Designing a minibinder against a PadR N-terminal domain

The surface covered by this binder combines the faces of helices with a loop rich in lysine and arginine. It belongs to a transcription regulator PadR N-terminal domain-containing protein from the Bacteroidota/Chlorobiota group. All structures and binding effects described here come from prediction, and none has been measured.

Target: MRTLTKLEEYVLLAILNLKENAYLVTIQEFLDKQAYNPLSFGTLHVLLRRLEHAELIKHYVGEATSKRGGKAIKYYELTKLGIEALKEIEKVNSAMWINFSELV

Starting binder, 87 residues: MPPPPPPSPRRQLMEQIRQRLMDLLELFPDDDDITEDSLEDAQGRFFDIVSTIIQRFDESPEAKQEAYEEALEFFEIFLEERRRRRQ

Initially, the binder's helix 2 lies against target F41, G42 and H45. Helix 3 runs from target Y23 and V25 to the basic loop around R68 and K71. Below, target residues are labelled as such and all others belong to the binder. Each mutant is built on the current lead and compared with it.

1. R10Y changes a helix 1 arginine that has no stable contact with the target. Predicted affinity rises, making this the current lead. Y10 rests on target R68, and E69 gains a hydrogen bond to the backbone of target K74. An aromatic ring is probably a better neighbor for arginine than another positive charge.

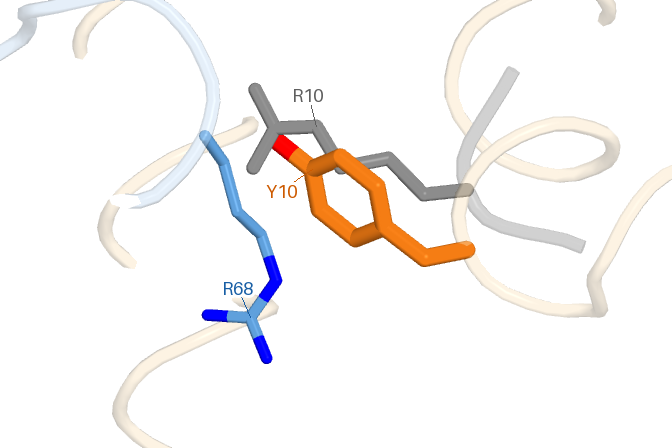
R10Y near target R68, with the old side chain in gray, the new one in orange and target residues in blue. These views use one predicted model apiece and draw its polar contacts as dashes; the text follows the consensus of the predictions, so the two can differ.

2. Y10R/E69D restores the arginine in place of the ring on target R68 and shortens the helix 3 glutamate that bonds to the backbone of target K74. This mutant is a poorer predicted binder. Neither new residue holds a contact, and F47, V50 and Q55 come off target F41. The missing ring and the shorter acid could both contribute.

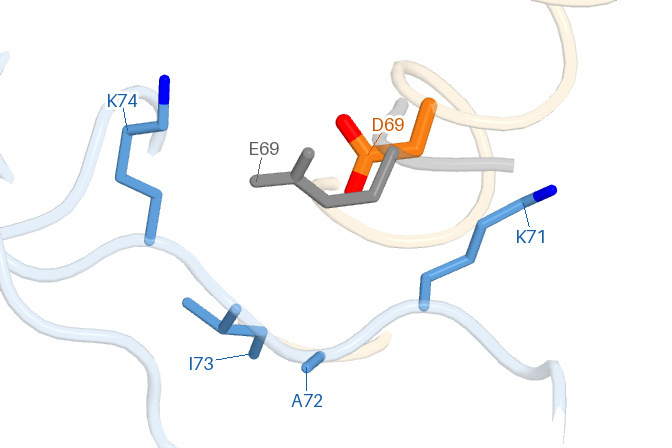
E69D beside target K71, A72, I73 and K74.

3. Q65G/E73S trims two helix 3 residues. Q65 lies against target Y23, V25 and I73 and bonds to the V25 backbone, while E73 forms a salt bridge with target K71. Predicted binding is improved, and both mutations carry forward. G65 and S73 only graze their old partners, but Y10 now reaches target G70 and E40 meets target V46 and R50. Smaller side chains may let the binder settle differently, though the local contacts do not explain the gain.

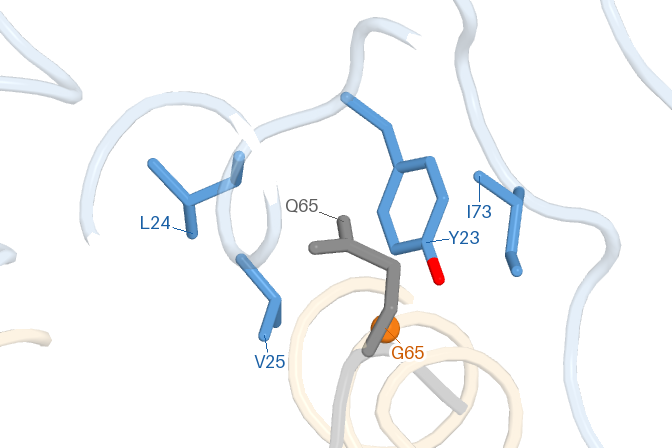
Q65G with target Y23, L24, V25 and I73.

4. F47Y adds a hydroxyl to the helix 2 ring that sits against target L24 and H45. Predicted affinity falls sharply. Y47 keeps target H45 but trades L24 for G42, and E40 loses its packing on target R50. The spot beside the leucine seems to suit a wholly nonpolar ring.

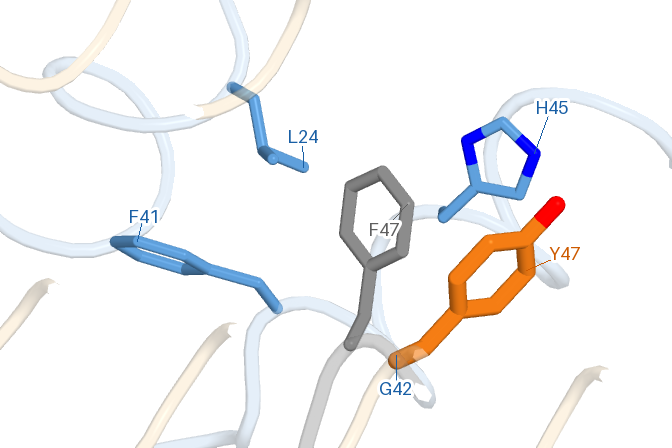
F47Y among target L24, F41, G42 and H45.

5. Y10D/E69Y replaces the ring on target R68 and G70 with an acid, and the glutamate on target K71 with a ring. The pair is computed to be strongly unfavorable. No reliable binding pose emerges, so there are no new contacts to interpret. Lost packing at 10 and added bulk at 69 are both plausible causes.

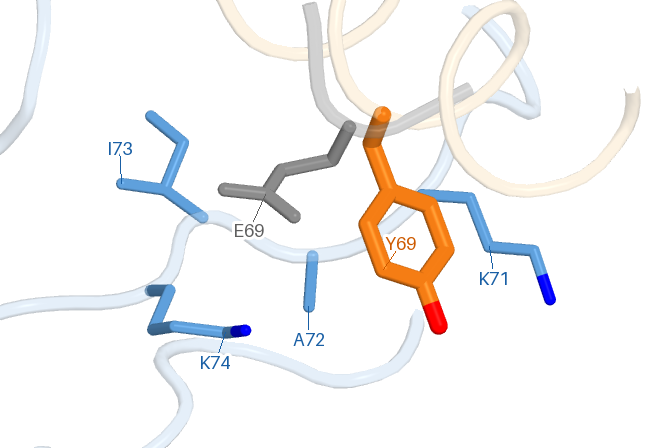
E69Y near target K71 to K74, with the mutant overlaid on the earlier design's pose.

6. D48N/E62D alters two acids. On helix 2, D48 hydrogen bonds to target S40 and the G42 backbone. On helix 3, E62 touches target I73 and bonds through its own backbone to target Y23. The mutant underperforms badly in silico. N48 holds neither bond, while D62 keeps target Y23 and pairs with R68 but leaves I73. E40 also loses its salt bridge to target R50. Aspartate may be the better hydrogen bond acceptor at 48, but the shortening at 62 could matter too.

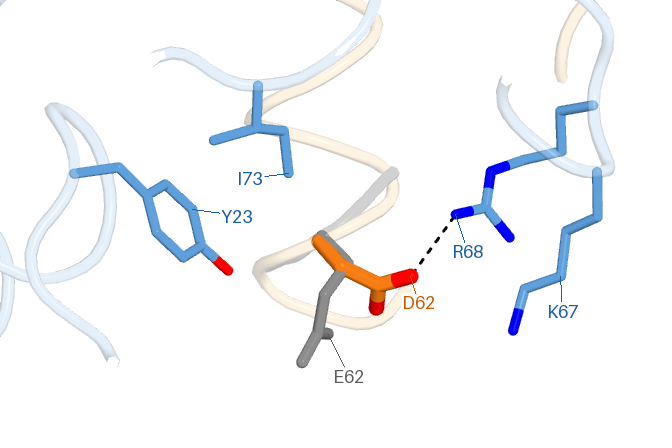
E62D with target Y23, K67, R68 and I73.

7. E62M/A63Y changes the glutamate at target Y23 and I73 and the neighboring alanine, which touches target R68. Predicted binding is greatly reduced. Both new residues keep those partners, but E66 loses its hydrogen bond to target S66 and its salt bridge to R68, which now pairs with E59. Removing an acid and adding bulk may disturb the fit against the basic loop.

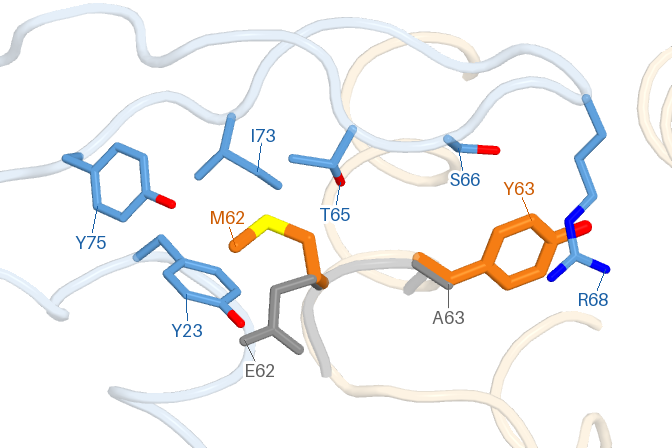
E62M/A63Y with target Y23, S66, R68 and I73.

8. E70T puts a short, branched residue in place of a helix 3 glutamate lying against target K71. The change is computed to be unfavorable. T70 gains a hydrogen bond to that lysine's backbone, while Y10 slips off target G70 and E40 off target R50. The new bond apparently cannot make up for losing a long, acidic, helix-friendly side chain.

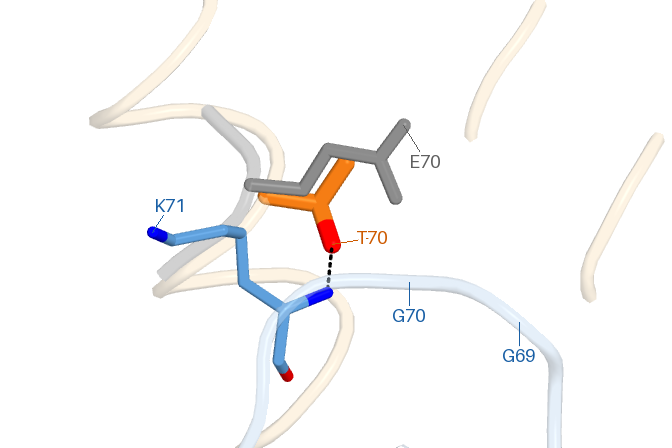
E70T beside target G69, G70 and K71.

9. F47H/E69R makes the ring on target L24 and H45 more polar and reverses the charge beside target K71. The result is a far poorer predicted binder, with no dependable pose. Histidine is likely a weak partner for leucine, and arginine could be repelled by the lysine, but their effects cannot be separated.

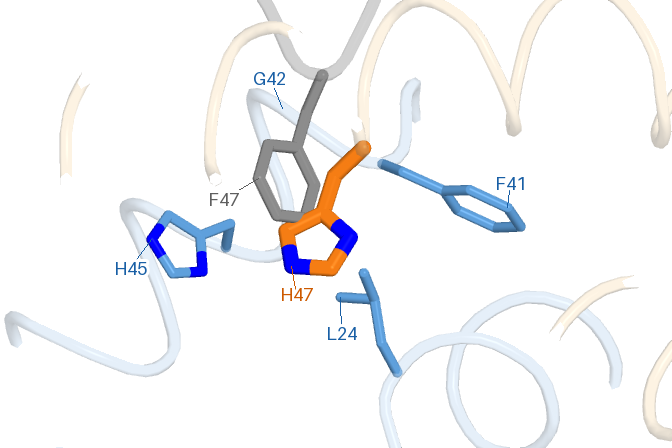
F47H with target L24, F41, G42 and H45.

10. E66F/E69Q removes two helix 3 charges. E66 hydrogen bonds to target S66, pairs with R68 and lies on I73, while E69 touches target K71. Predicted affinity falls steeply, and again the binder finds no convincing placement. A rigid ring may fit this polar loop poorly, and losing both acids probably weakens the attraction to it.

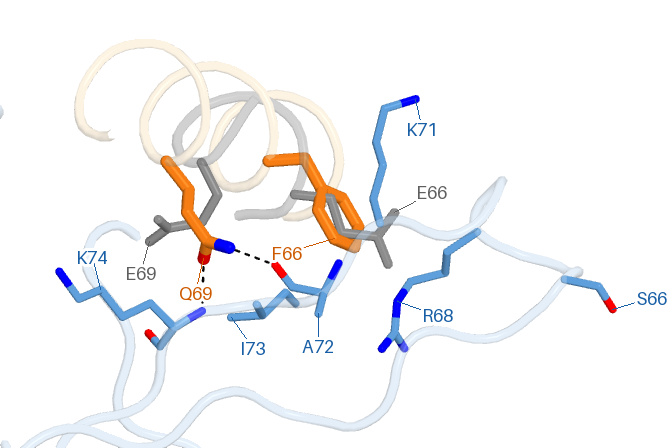
E66F/E69Q near target S66, R68, K71 and I73.

11. E66T changes only the glutamate that contacts target S66, R68 and I73. It underperforms by a wide margin in silico. T66 loses those partners and touches target G70 and K71 instead, while Y10 comes off the loop. Position 66 appears to need more reach than threonine offers.

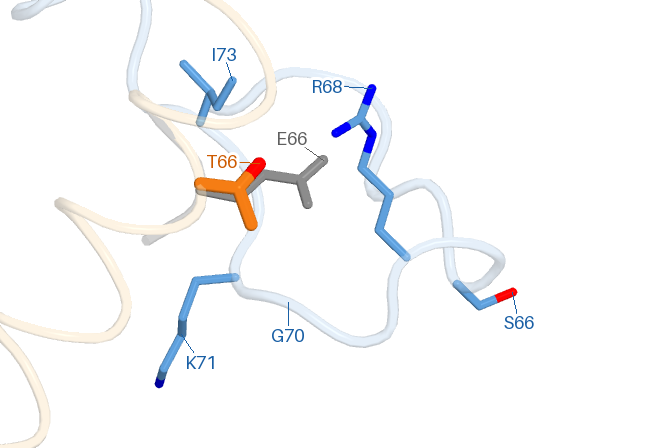
E66T among target S66, R68, G70, K71 and I73.

12. Y10W/E40D enlarges the ring on target R68 and G70 and shortens a helix 2 acid that lies on target V46 and pairs with R50. The mutant is a better predicted binder and becomes the current lead. W10 stays on target R68, and D40 moves its salt bridge to target R49. Q43 now packs against target H45, and E70 bonds to the backbone of target K71. The broader ring, the new pairing or both may be responsible.

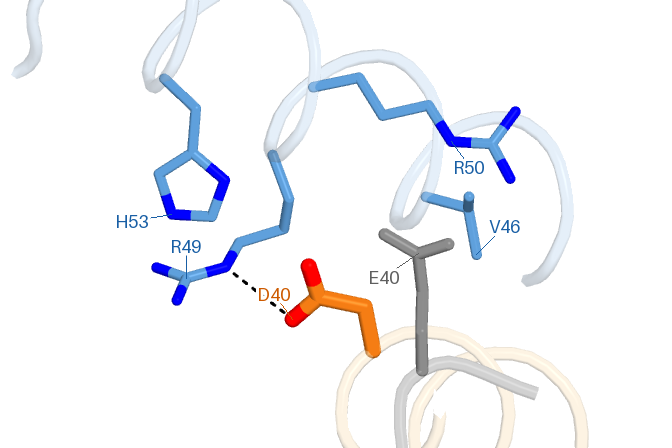
E40D with target V46, R49, R50 and H53.

13. P61R/Y68F replaces a proline at the start of helix 3, whose backbone bonds to target Y23, and removes the hydroxyl from a tyrosine resting on target L24, V25 and F41. Predicted binding is much reduced. The binder shifts, with R61 reaching target V25, Q28, E29 and D32, and F68 leaving V25 for G42 and H45. W10 loses target R68, and D40 its packing on R49. The new contacts seem to come at the expense of the established fit.

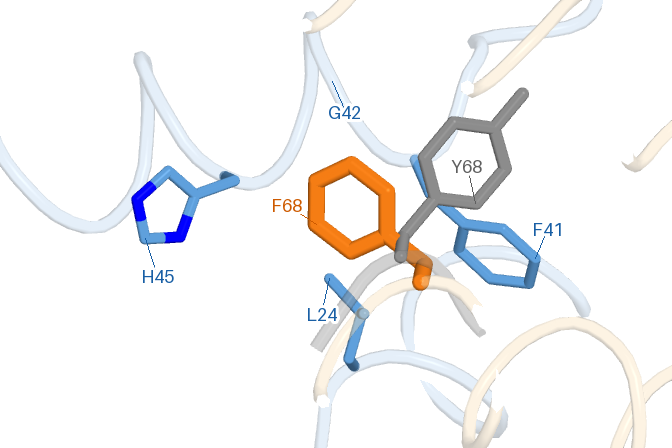
Y68F near target L24, F41, G42 and H45, with the old binder overlaid on the new pose.

14. P61R/E66Q again replaces the proline at target Y23, this time while neutralizing the glutamate that touches target S66 and I73 and pairs with R68. Predicted binding is essentially unchanged, so the current lead stays. R61 pairs with target E29 but sits near the like charge of K33. Q66 keeps target I73 and bonds to the K71 backbone. Length and polarity may count for more than charge at 66, although the two mutations could be offsetting each other.

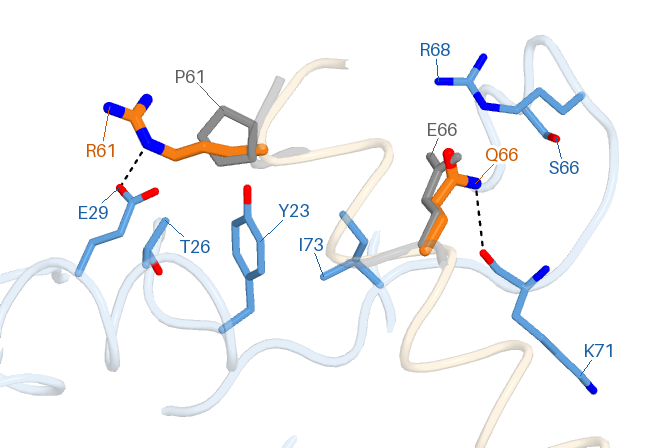
P61R/E66Q with target Y23, E29, S66, R68, K71 and I73.

15. D48S/E62L replaces the aspartate bonded to target S40 and G42, along with the glutamate that contacts target Y23 and I73 and now pairs with K67. This combination is computed to be highly unfavorable. S48 makes no lasting contact, and L62 keeps target Y23 and I73 but has no salt bridge. The binder moves, parting D40 from target R49. As in mutant 6, the bonds at 48 vanish, but the simultaneous change at 62 leaves the cause uncertain.

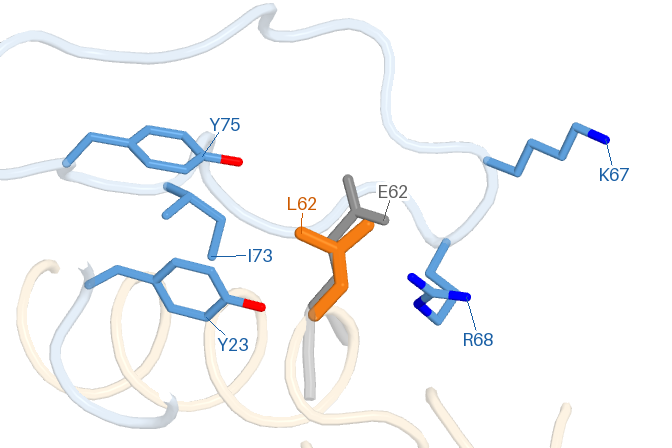
E62L with target Y23, K67, R68 and I73.

16. E62R reverses the charge of that same glutamate at target Y23, K67 and I73. Predicted affinity falls. R62 retains target Y23 and I73 and adds a bond to the backbone of target E63, but the salt bridge is gone, as is P61's bond to target Y23. This single mutation suggests that an acid suits the basic surroundings better.

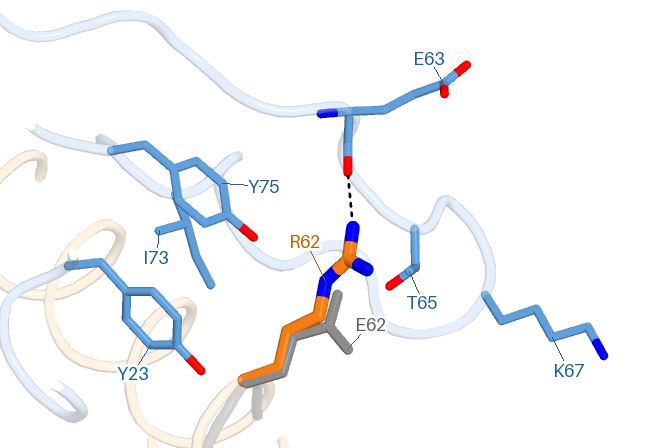
E62R with target Y23, E63, K67 and I73.

17. Y68F/E69F puts phenylalanine in place of both the tyrosine on target L24, V25 and F41 and the glutamate on target K71. The mutant is a much poorer predicted binder and has no well-defined pose. A greasy ring probably suits the lysine-rich loop poorly, but the missing hydroxyl at 68 could also be responsible.

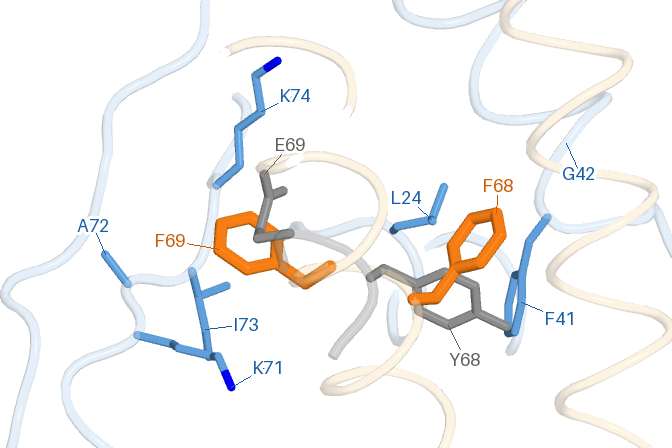
Y68F/E69F near target L24, F41, K71 and K74.

18. Y68F alone removes just the hydroxyl from the ring on target L24, V25 and F41. Predicted binding is sharply reduced. F68 keeps target L24 and F41 but loses V25, while D40 leaves target R49 and Q43 loses its hydrogen bond to target H45. The hydroxyl may help position the ring, although it shows no hydrogen bond to the target that would explain so large an effect. This mutation could account for much of the loss in mutants 13 and 17.

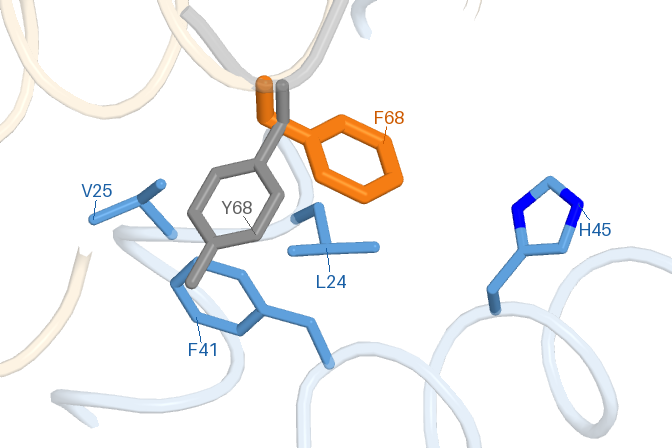
Y68F with target L24, V25, F41 and H45.

The best design overall is mutant 12, which carries R10W/E40D/Q65G/E73S relative to the start. It is a far better predicted binder than the starting design, and its interface is modelled with confidence.

Final binder: MPPPPPPSPWRQLMEQIRQRLMDLLELFPDDDDITEDSLDDAQGRFFDIVSTIIQRFDESPEAKGEAYEEALSFFEIFLEERRRRRQ

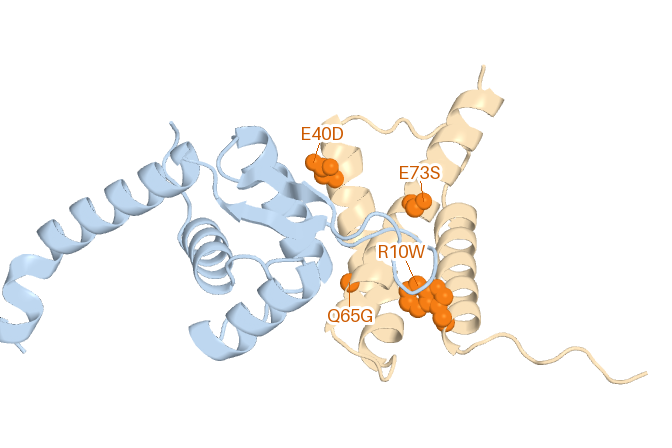
The final complex, with the target in pale blue, the binder in pale orange and side chains that differ from the start as orange spheres.

For this target, the predictions favor phenylalanine at 47 and tyrosine at 68 on the patch formed by target L24, V25, F41 and H45. Swapping either ring for the other is very costly. They also favor an aromatic residue at 10 against target R68.

Around those rings, the preferred side chains are mostly acidic: D40 at target R49, D48 at target S40 and G42, and E62, E66, E69 and E70 along the basic loop. Single mutations support the glutamates at 62, 66 and 70, though glutamine may serve at 66. The evidence for D40, D48 and E69, and for small residues at 65 and 73, comes only from paired mutations.

The predictions argue against placing positive charge beside the basic loop, or replacing its partner glutamates with threonine or bulky rings. They also caution against judging a mutation by one new hydrogen bond or salt bridge, since it often comes with lost contacts elsewhere.